# An antibody Fv against a Thermoproteota ACT domain-containing protein

The target is an ACT domain-containing protein from Thermoproteota, possibly a single domain of it: MAAQGIGIYVIEVSAFNGMDAIMRLSNMARRAKLEYRNISASFDGRVVRMRIEAVGEEKEVRWLAAKMERMPEVYAVAAKRLS

The starting Fv is: VH: QVQLQESGPGLVKPSETLSLTCTVSGGSITSGKDRWGWIRQPPGKGLEWIGSISYSGYTVYNPSLKSRVTISVDTSKNQFSLKMNSMTAADTAVYYCARAVRYLILGPVFVYVHAIAYWGQGTLVTVSS VL: QSALTQPPSVSGAPGQRVAISCTGSSANIGTFNPVHWYQQLPRTAPKLLIYGNSNRPSGVPDRFSGSQSGTSASLVITGLQPEDEADYFCQSSESIGIIQVFGTGTKVTVL

Numbering runs sequentially along each chain. Binder residues are marked VH or VL, and unmarked residues belong to the target. All structures and changes in binding are computed, not measured.

The site spans a helix carrying Arg62, Ala65 and Glu69, the loop through Pro72, the strand from Tyr75 to Lys80, and neighbouring strands bearing Glu12, Phe16 and Arg49. In the starting model, CDR-H3 makes backbone hydrogen bonds to Val77 and Ala79 while laying side chains against the helix. CDR-H1 and CDR-H2 surround the loop and Tyr75, and VL covers the strand face. Each mutant is built on and compared with the running best, initially the starting Fv.

## Around target Tyr75

VH S52T leaves predicted binding essentially unchanged and is not kept. VH Ser52 hydrogen bonds to Tyr75, whereas threonine only grazes it, suggesting that this bond contributes little.

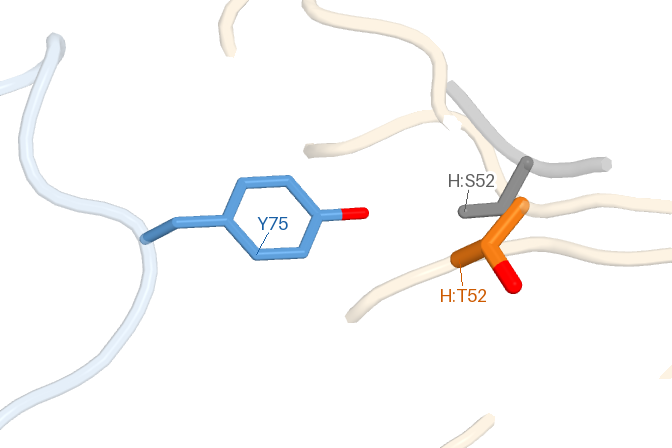
VH S52T beside Tyr75, with the old side chain in gray, the new one in orange and target residues in blue. Dashes in these pictures mark polar contacts in a single prediction; the text follows the consensus of the predictions, so the two can differ.

VH R35N/V60Y with VL G97T is expected to reduce affinity. VH Arg35 packs against Tyr75 and hydrogen bonds to its side chain and backbone, but the shorter asparagine makes no stable contact. VH Tyr60 keeps valine's contact with Phe16 and loses Tyr75, while VL Thr97 gives up glycine's marginal contacts. Poorer enclosure of Tyr75 may be responsible, though no substitution is isolated.

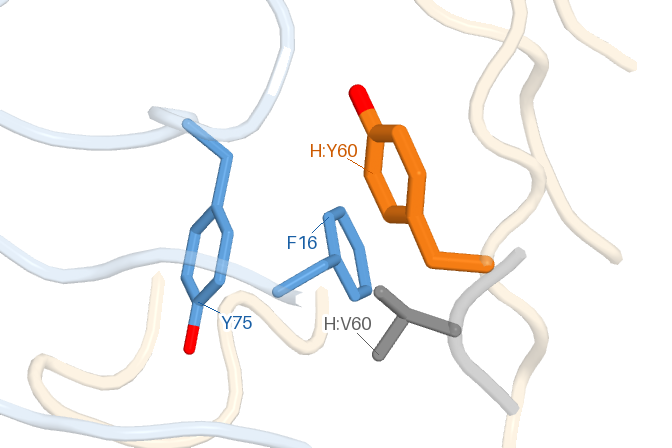
VH V60Y with Phe16 and Tyr75.

## The strand face and adjoining helix

Predicted affinity falls with VH F110G and VL F32W. Glycine retains the backbone hydrogen bond to Ala79 but loses the packing of VH Phe110 against Arg62, Ala65 and Ala79, which new contacts from VH Val109 apparently do not replace. VL Trp32 covers the same residues as phenylalanine, so the missing VH ring is the likelier cause.

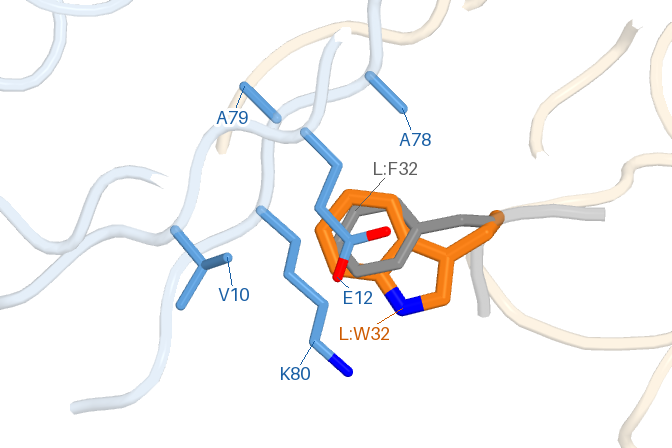
VL F32W with Val10, Glu12, Ala78, Ala79 and Lys80.

VH R35I with VL T31E/I96R ranks about level with the running best and is not retained. VH Ile35 loses arginine's hydrogen bonds to Tyr75. VL Glu31 replaces threonine's hydrogen bond to Lys80 with a salt bridge, and VL Arg96 gives up Glu12 packing but gains hydrogen bonds to Ser42, Arg49 and Tyr75. Gains and losses may cancel, and VH Arg35 appears replaceable in this setting.

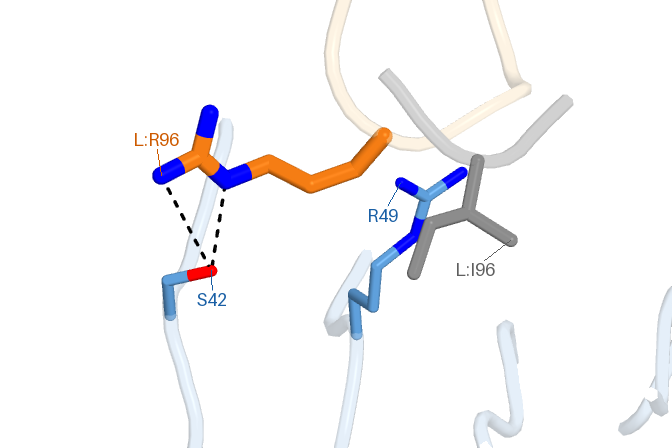
VL I96R with Ser42 and Arg49, the old binder superimposed on the new pose.

VH K33A/S56Y/F110M ranks far worse, and the complex cannot be modelled reliably. In the running best, VH Lys33 and VH Ser56 hydrogen bond to the backbones of Glu69 and Pro72. Alanine cannot make that bond, tyrosine may crowd the loop, and methionine lacks the flat ring of VH Phe110. Any of these could contribute.

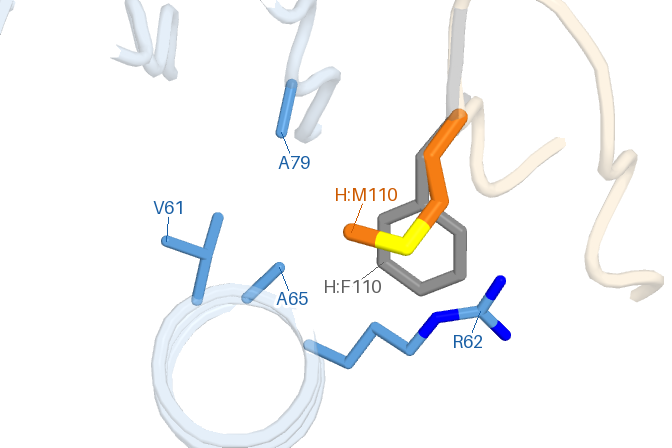
VH F110M with Val61, Arg62, Ala65 and Ala79.

For VH K33D with VL F32L, predicted binding is reduced. Aspartate forms a salt bridge with Arg70, but loses lysine's backbone hydrogen bond and puts negative charge beside Glu69. VL Leu32 touches only Ala78, where phenylalanine also reaches Val10, Glu12, Ala79 and Lys80. Both charge repulsion and reduced coverage of the strands are plausible costs.

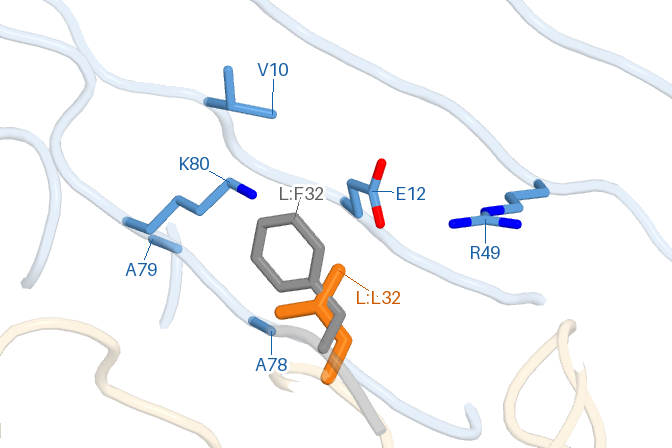
VL F32L with Val10, Glu12, Arg49, Ala78, Ala79 and Lys80.

## The target loops and their flanking strands

VH Y58N with VL I96Q ranks lower. VH Tyr58 lies across Phe16, Asn17, Pro72 and Glu73 and hydrogen bonds to Asn17, while asparagine retains only Phe16. VL Gln96 keeps the Ser14 backbone bond and Arg49 contact but loses Glu12. The smaller VH side chain probably cannot bridge the two target loops, although either substitution may matter.

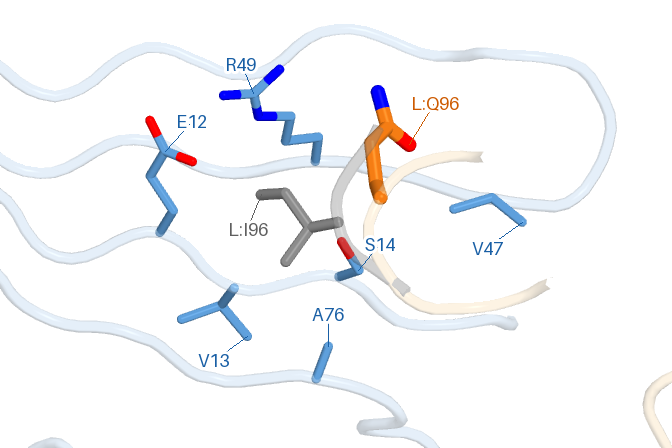
VL I96Q with Glu12, Val13, Ser14, Val47, Arg49 and Ala76.

VH S52G has no appreciable effect on predicted affinity, so serine stays. Glycine makes no stable contact with the target. Together with the threonine result, this indicates that the hydrogen bond from VH Ser52 to Tyr75 is dispensable.

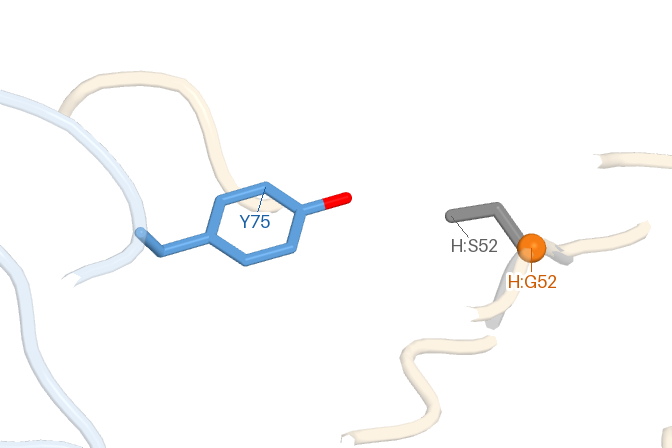
VH S52G beside Tyr75.

Combining VH Y55W/Y112I with VL T31Y is expected to reduce affinity. VH Tyr112 packs against Ala66 and Glu69 and pairs its backbone with Val77, whereas isoleucine retains only Glu69. VH position 55 remains peripheral, and VL Tyr31 keeps Lys80 packing while shifting its hydrogen bond to the Ala79 backbone. The losses at VH position 112 offer the most direct explanation.

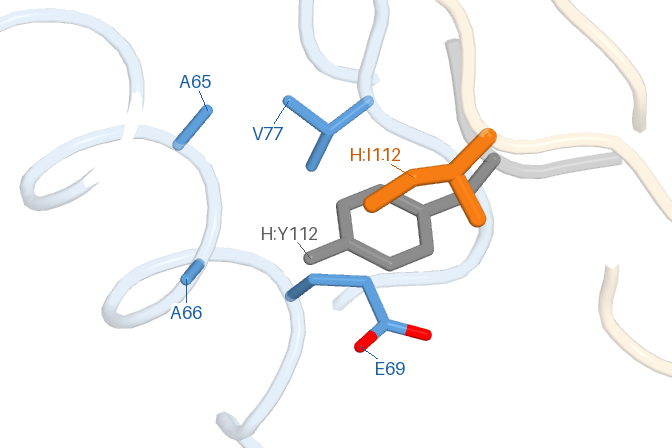
VH Y112I with Ala65, Ala66, Glu69 and Val77.

## CDR-L3 and the CDR-H3 strand contact

Predicted binding is improved by VL I96L, which becomes the running best. Isoleucine packs against Glu12 and Arg49; leucine lies along Glu12, Val13 and Ser14 and preserves the backbone bond to Ser14. VH Lys33 also gains packing against Glu69. Moving the branch point away from the backbone may let this hydrophobic side chain fit the strand more closely.

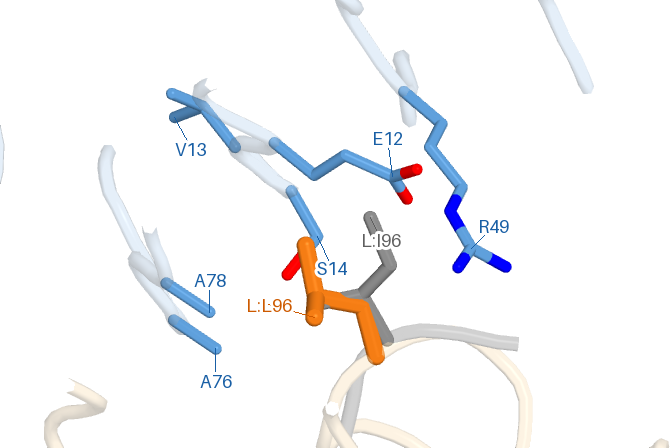
VL I96L with Glu12, Val13, Ser14, Arg49, Ala76 and Ala78.

With VH V111I, predicted binding is about the same and the substitution is set aside. Both β-branched side chains suit a strand-like backbone and rest on Ala78, and the extra carbon finds no new partner.

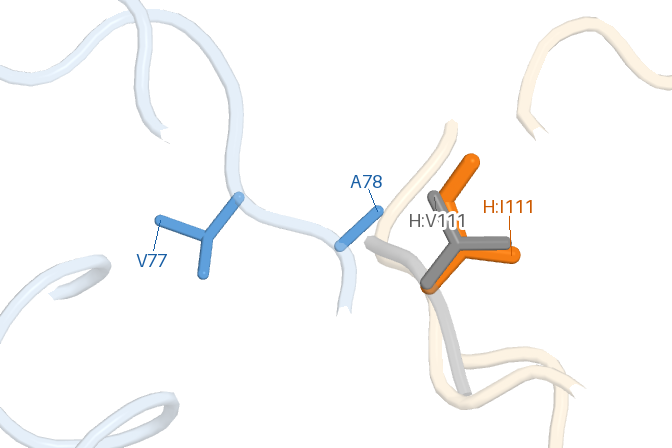
VH V111I with Val77 and Ala78.

VH S56Y/Y112P ranks much lower and yields no dependable model of the complex. Proline lacks an amide hydrogen and restricts the backbone, so it may disrupt the pairing of VH Tyr112 with Val77, besides removing the ring beside Glu69. VH Ser56 only brushes Pro72 in the running best, but tyrosine there has now appeared in both mutants that lose a defined binding mode, and may share the blame.

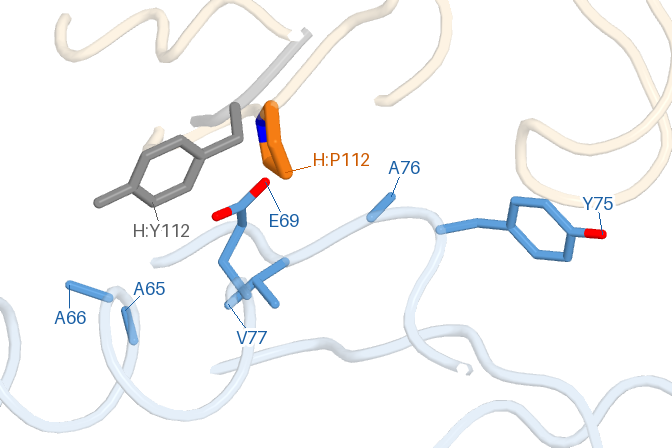
VH Y112P with Ala65, Ala66, Glu69, Tyr75, Ala76 and Val77.

## The helix end and nearby loops

Predicted affinity falls sharply for VH K33F with VL I98Q, whose position on the target is uncertain. Phenylalanine cannot reproduce the hydrogen bond from VH Lys33 to the Glu69 backbone. Glutamine puts a polar group where VL Ile98 packs against Ser14 and Tyr75. Without a reliable structure, these explanations remain tentative.

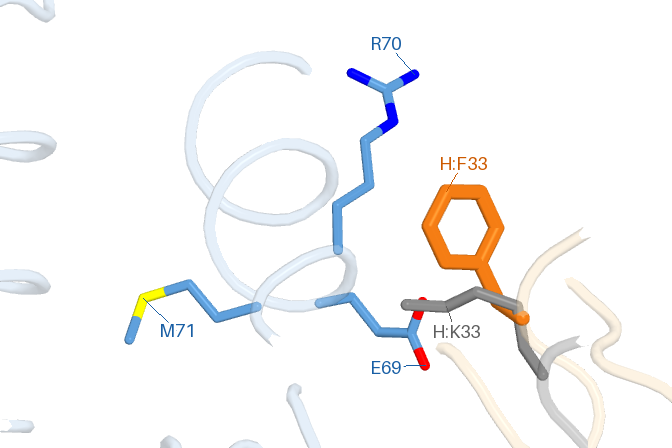
VH K33F with Glu69, Arg70 and Met71.

VH T30S/Y55H/V111I is expected to enhance affinity, and all three substitutions are carried forward. VH positions 30 and 55 make no stable target contact before or after, and VH Ile111 rests on Ala78 as valine does. The contacts do not explain the gain. Since VH V111I alone is neutral, an indirect effect of the other substitutions, or of the combination, is possible.

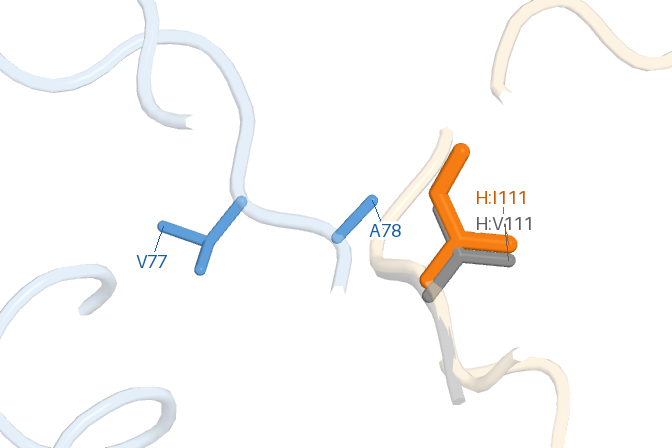
VH V111I with Val77 and Ala78.

A large drop in predicted affinity follows VH R35K/Y58F/Y112I. VH Lys35 preserves packing against Tyr75, but VH Phe58 loses tyrosine's hydrogen bond to Asn17 and its contact with Pro72. Isoleucine at VH position 112 again loses Ala66 and the backbone pairing with Val77. VH Lys33 also releases the Met71 and Val74 backbones, so the cost may be spread across the interface.

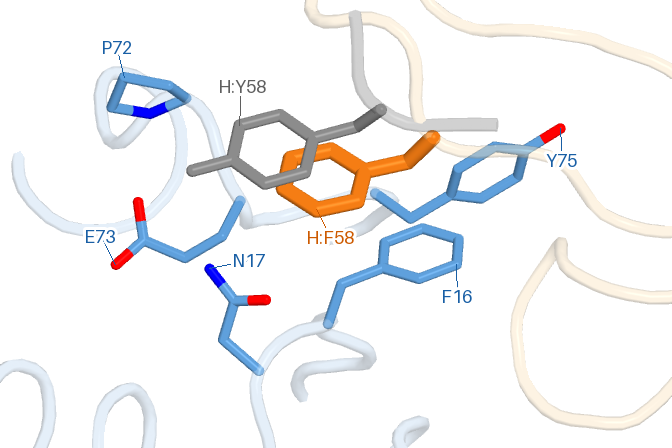
VH Y58F with Phe16, Asn17, Pro72, Glu73 and Tyr75.

VH R102T/I111V ranks worse. VH Arg102 packs against Glu69 and forms a salt bridge with it, whereas the short, neutral threonine scarcely reaches it. Valine keeps the Ala78 contact and was earlier interchangeable with isoleucine, which points to the loss of arginine as the probable cause.

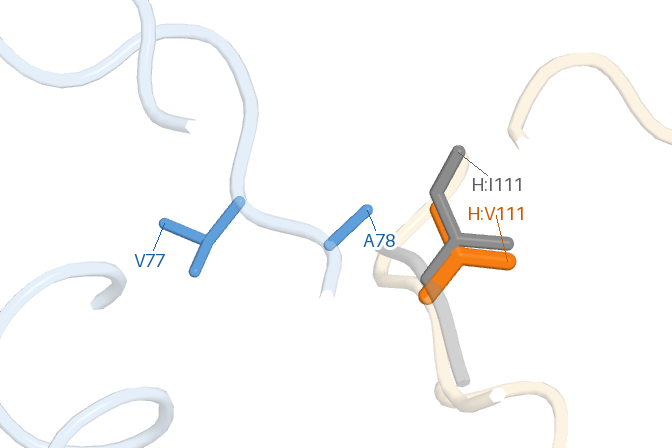
VH I111V with Val77 and Ala78.

## Around target Arg46 and Val47

Predicted affinity rises with VH T59Y and VL I98L, and this mutant becomes the running best. VH Thr59 lies at the margin of Phe16 and Tyr75, while tyrosine packs against Arg46 and hydrogen bonds to it through its own backbone. VL Leu98 retains Val47 and Tyr75 but loses Ser14, and VL Leu96 leaves Glu12 and Val13. Extending the interface to Arg46 may account for the gain, although the substitutions are not tested separately.

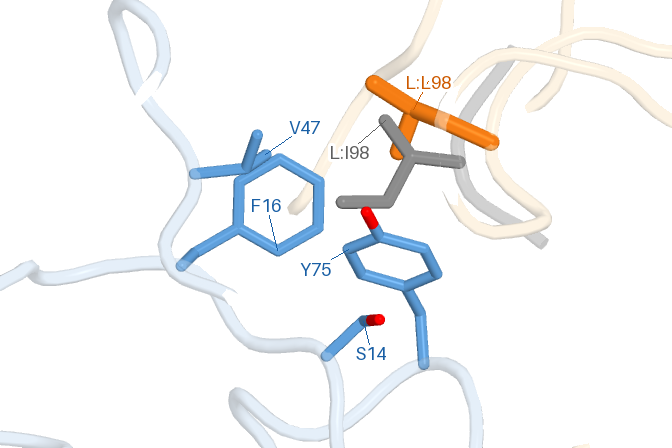
VL I98L with Ser14, Phe16, Val47 and Tyr75.

VH Y59T with VL T31D/L98I leaves predicted binding roughly unchanged and is not adopted. The reversions remove the Arg46 contacts and restore packing against Ser14, while VL Asp31 replaces threonine's packing on Lys80 with a salt bridge. That charge pair may offset the loss, suggesting that the Arg46 contact is not essential.

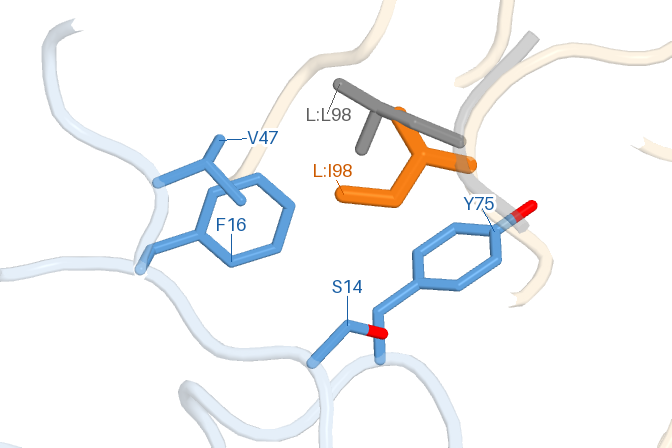
VL L98I with Ser14, Phe16, Val47 and Tyr75.

## The complete interface

The overall best design carries VH T30S/Y55H/T59Y/V111I and VL I96L/I98L. It ranks far better than the starting Fv in predicted binding, and its interface is modelled with confidence.

Its sequence is: VH: QVQLQESGPGLVKPSETLSLTCTVSGGSISSGKDRWGWIRQPPGKGLEWIGSISHSGYYVYNPSLKSRVTISVDTSKNQFSLKMNSMTAADTAVYYCARAVRYLILGPVFIYVHAIAYWGQGTLVTVSS VL: QSALTQPPSVSGAPGQRVAISCTGSSANIGTFNPVHWYQQLPRTAPKLLIYGNSNRPSGVPDRFSGSQSGTSASLVITGLQPEDEADYFCQSSESLGLIQVFGTGTKVTVL

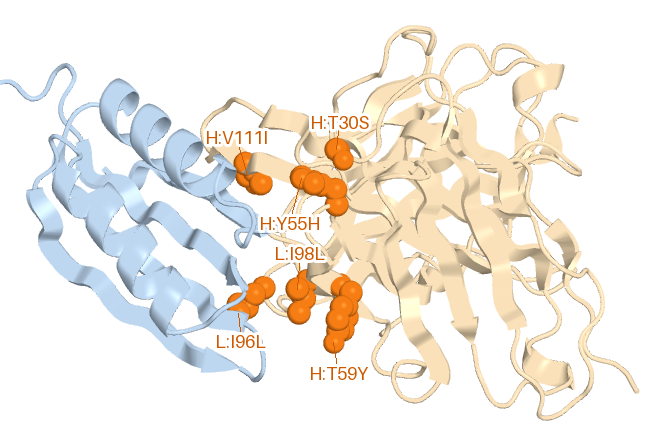
The final complex, with the target in pale blue, the binder in pale orange and side chains that differ from the start as orange spheres.

The predictions favor a CDR-H3 that pairs its backbone with Val77 and Ala79, with VH Phe110 and VH Tyr112 against the helix and valine or isoleucine at VH position 111 over Ala78. Near Glu69 they favor long, positive side chains: VH Arg102 for the salt bridge and VH Lys33 for the surrounding backbone carbonyls. VH Tyr58 spans the target loops and hydrogen bonds to Asn17.

On the strand face, the predictions favor an aromatic ring at VL position 32, leucine at VL position 96, and leucine or isoleucine at VL position 98 against Val47 and Tyr75. Leucine at VL position 96 is the only gain isolated by a single substitution, though its main contact shifts to Arg49 in the final model. VH Tyr59 beside Arg46 and an acidic VL residue 31 beside Lys80 are plausible options, while VH position 52 tolerates the small residues tried.

The changes to avoid are removing the rings at VH positions 58, 110 and 112 or VL position 32, losing positive charge near Glu69, and placing tyrosine at VH position 56 or proline at VH position 112. These cautions all come from combined substitutions, so their individual costs in predicted affinity remain uncertain.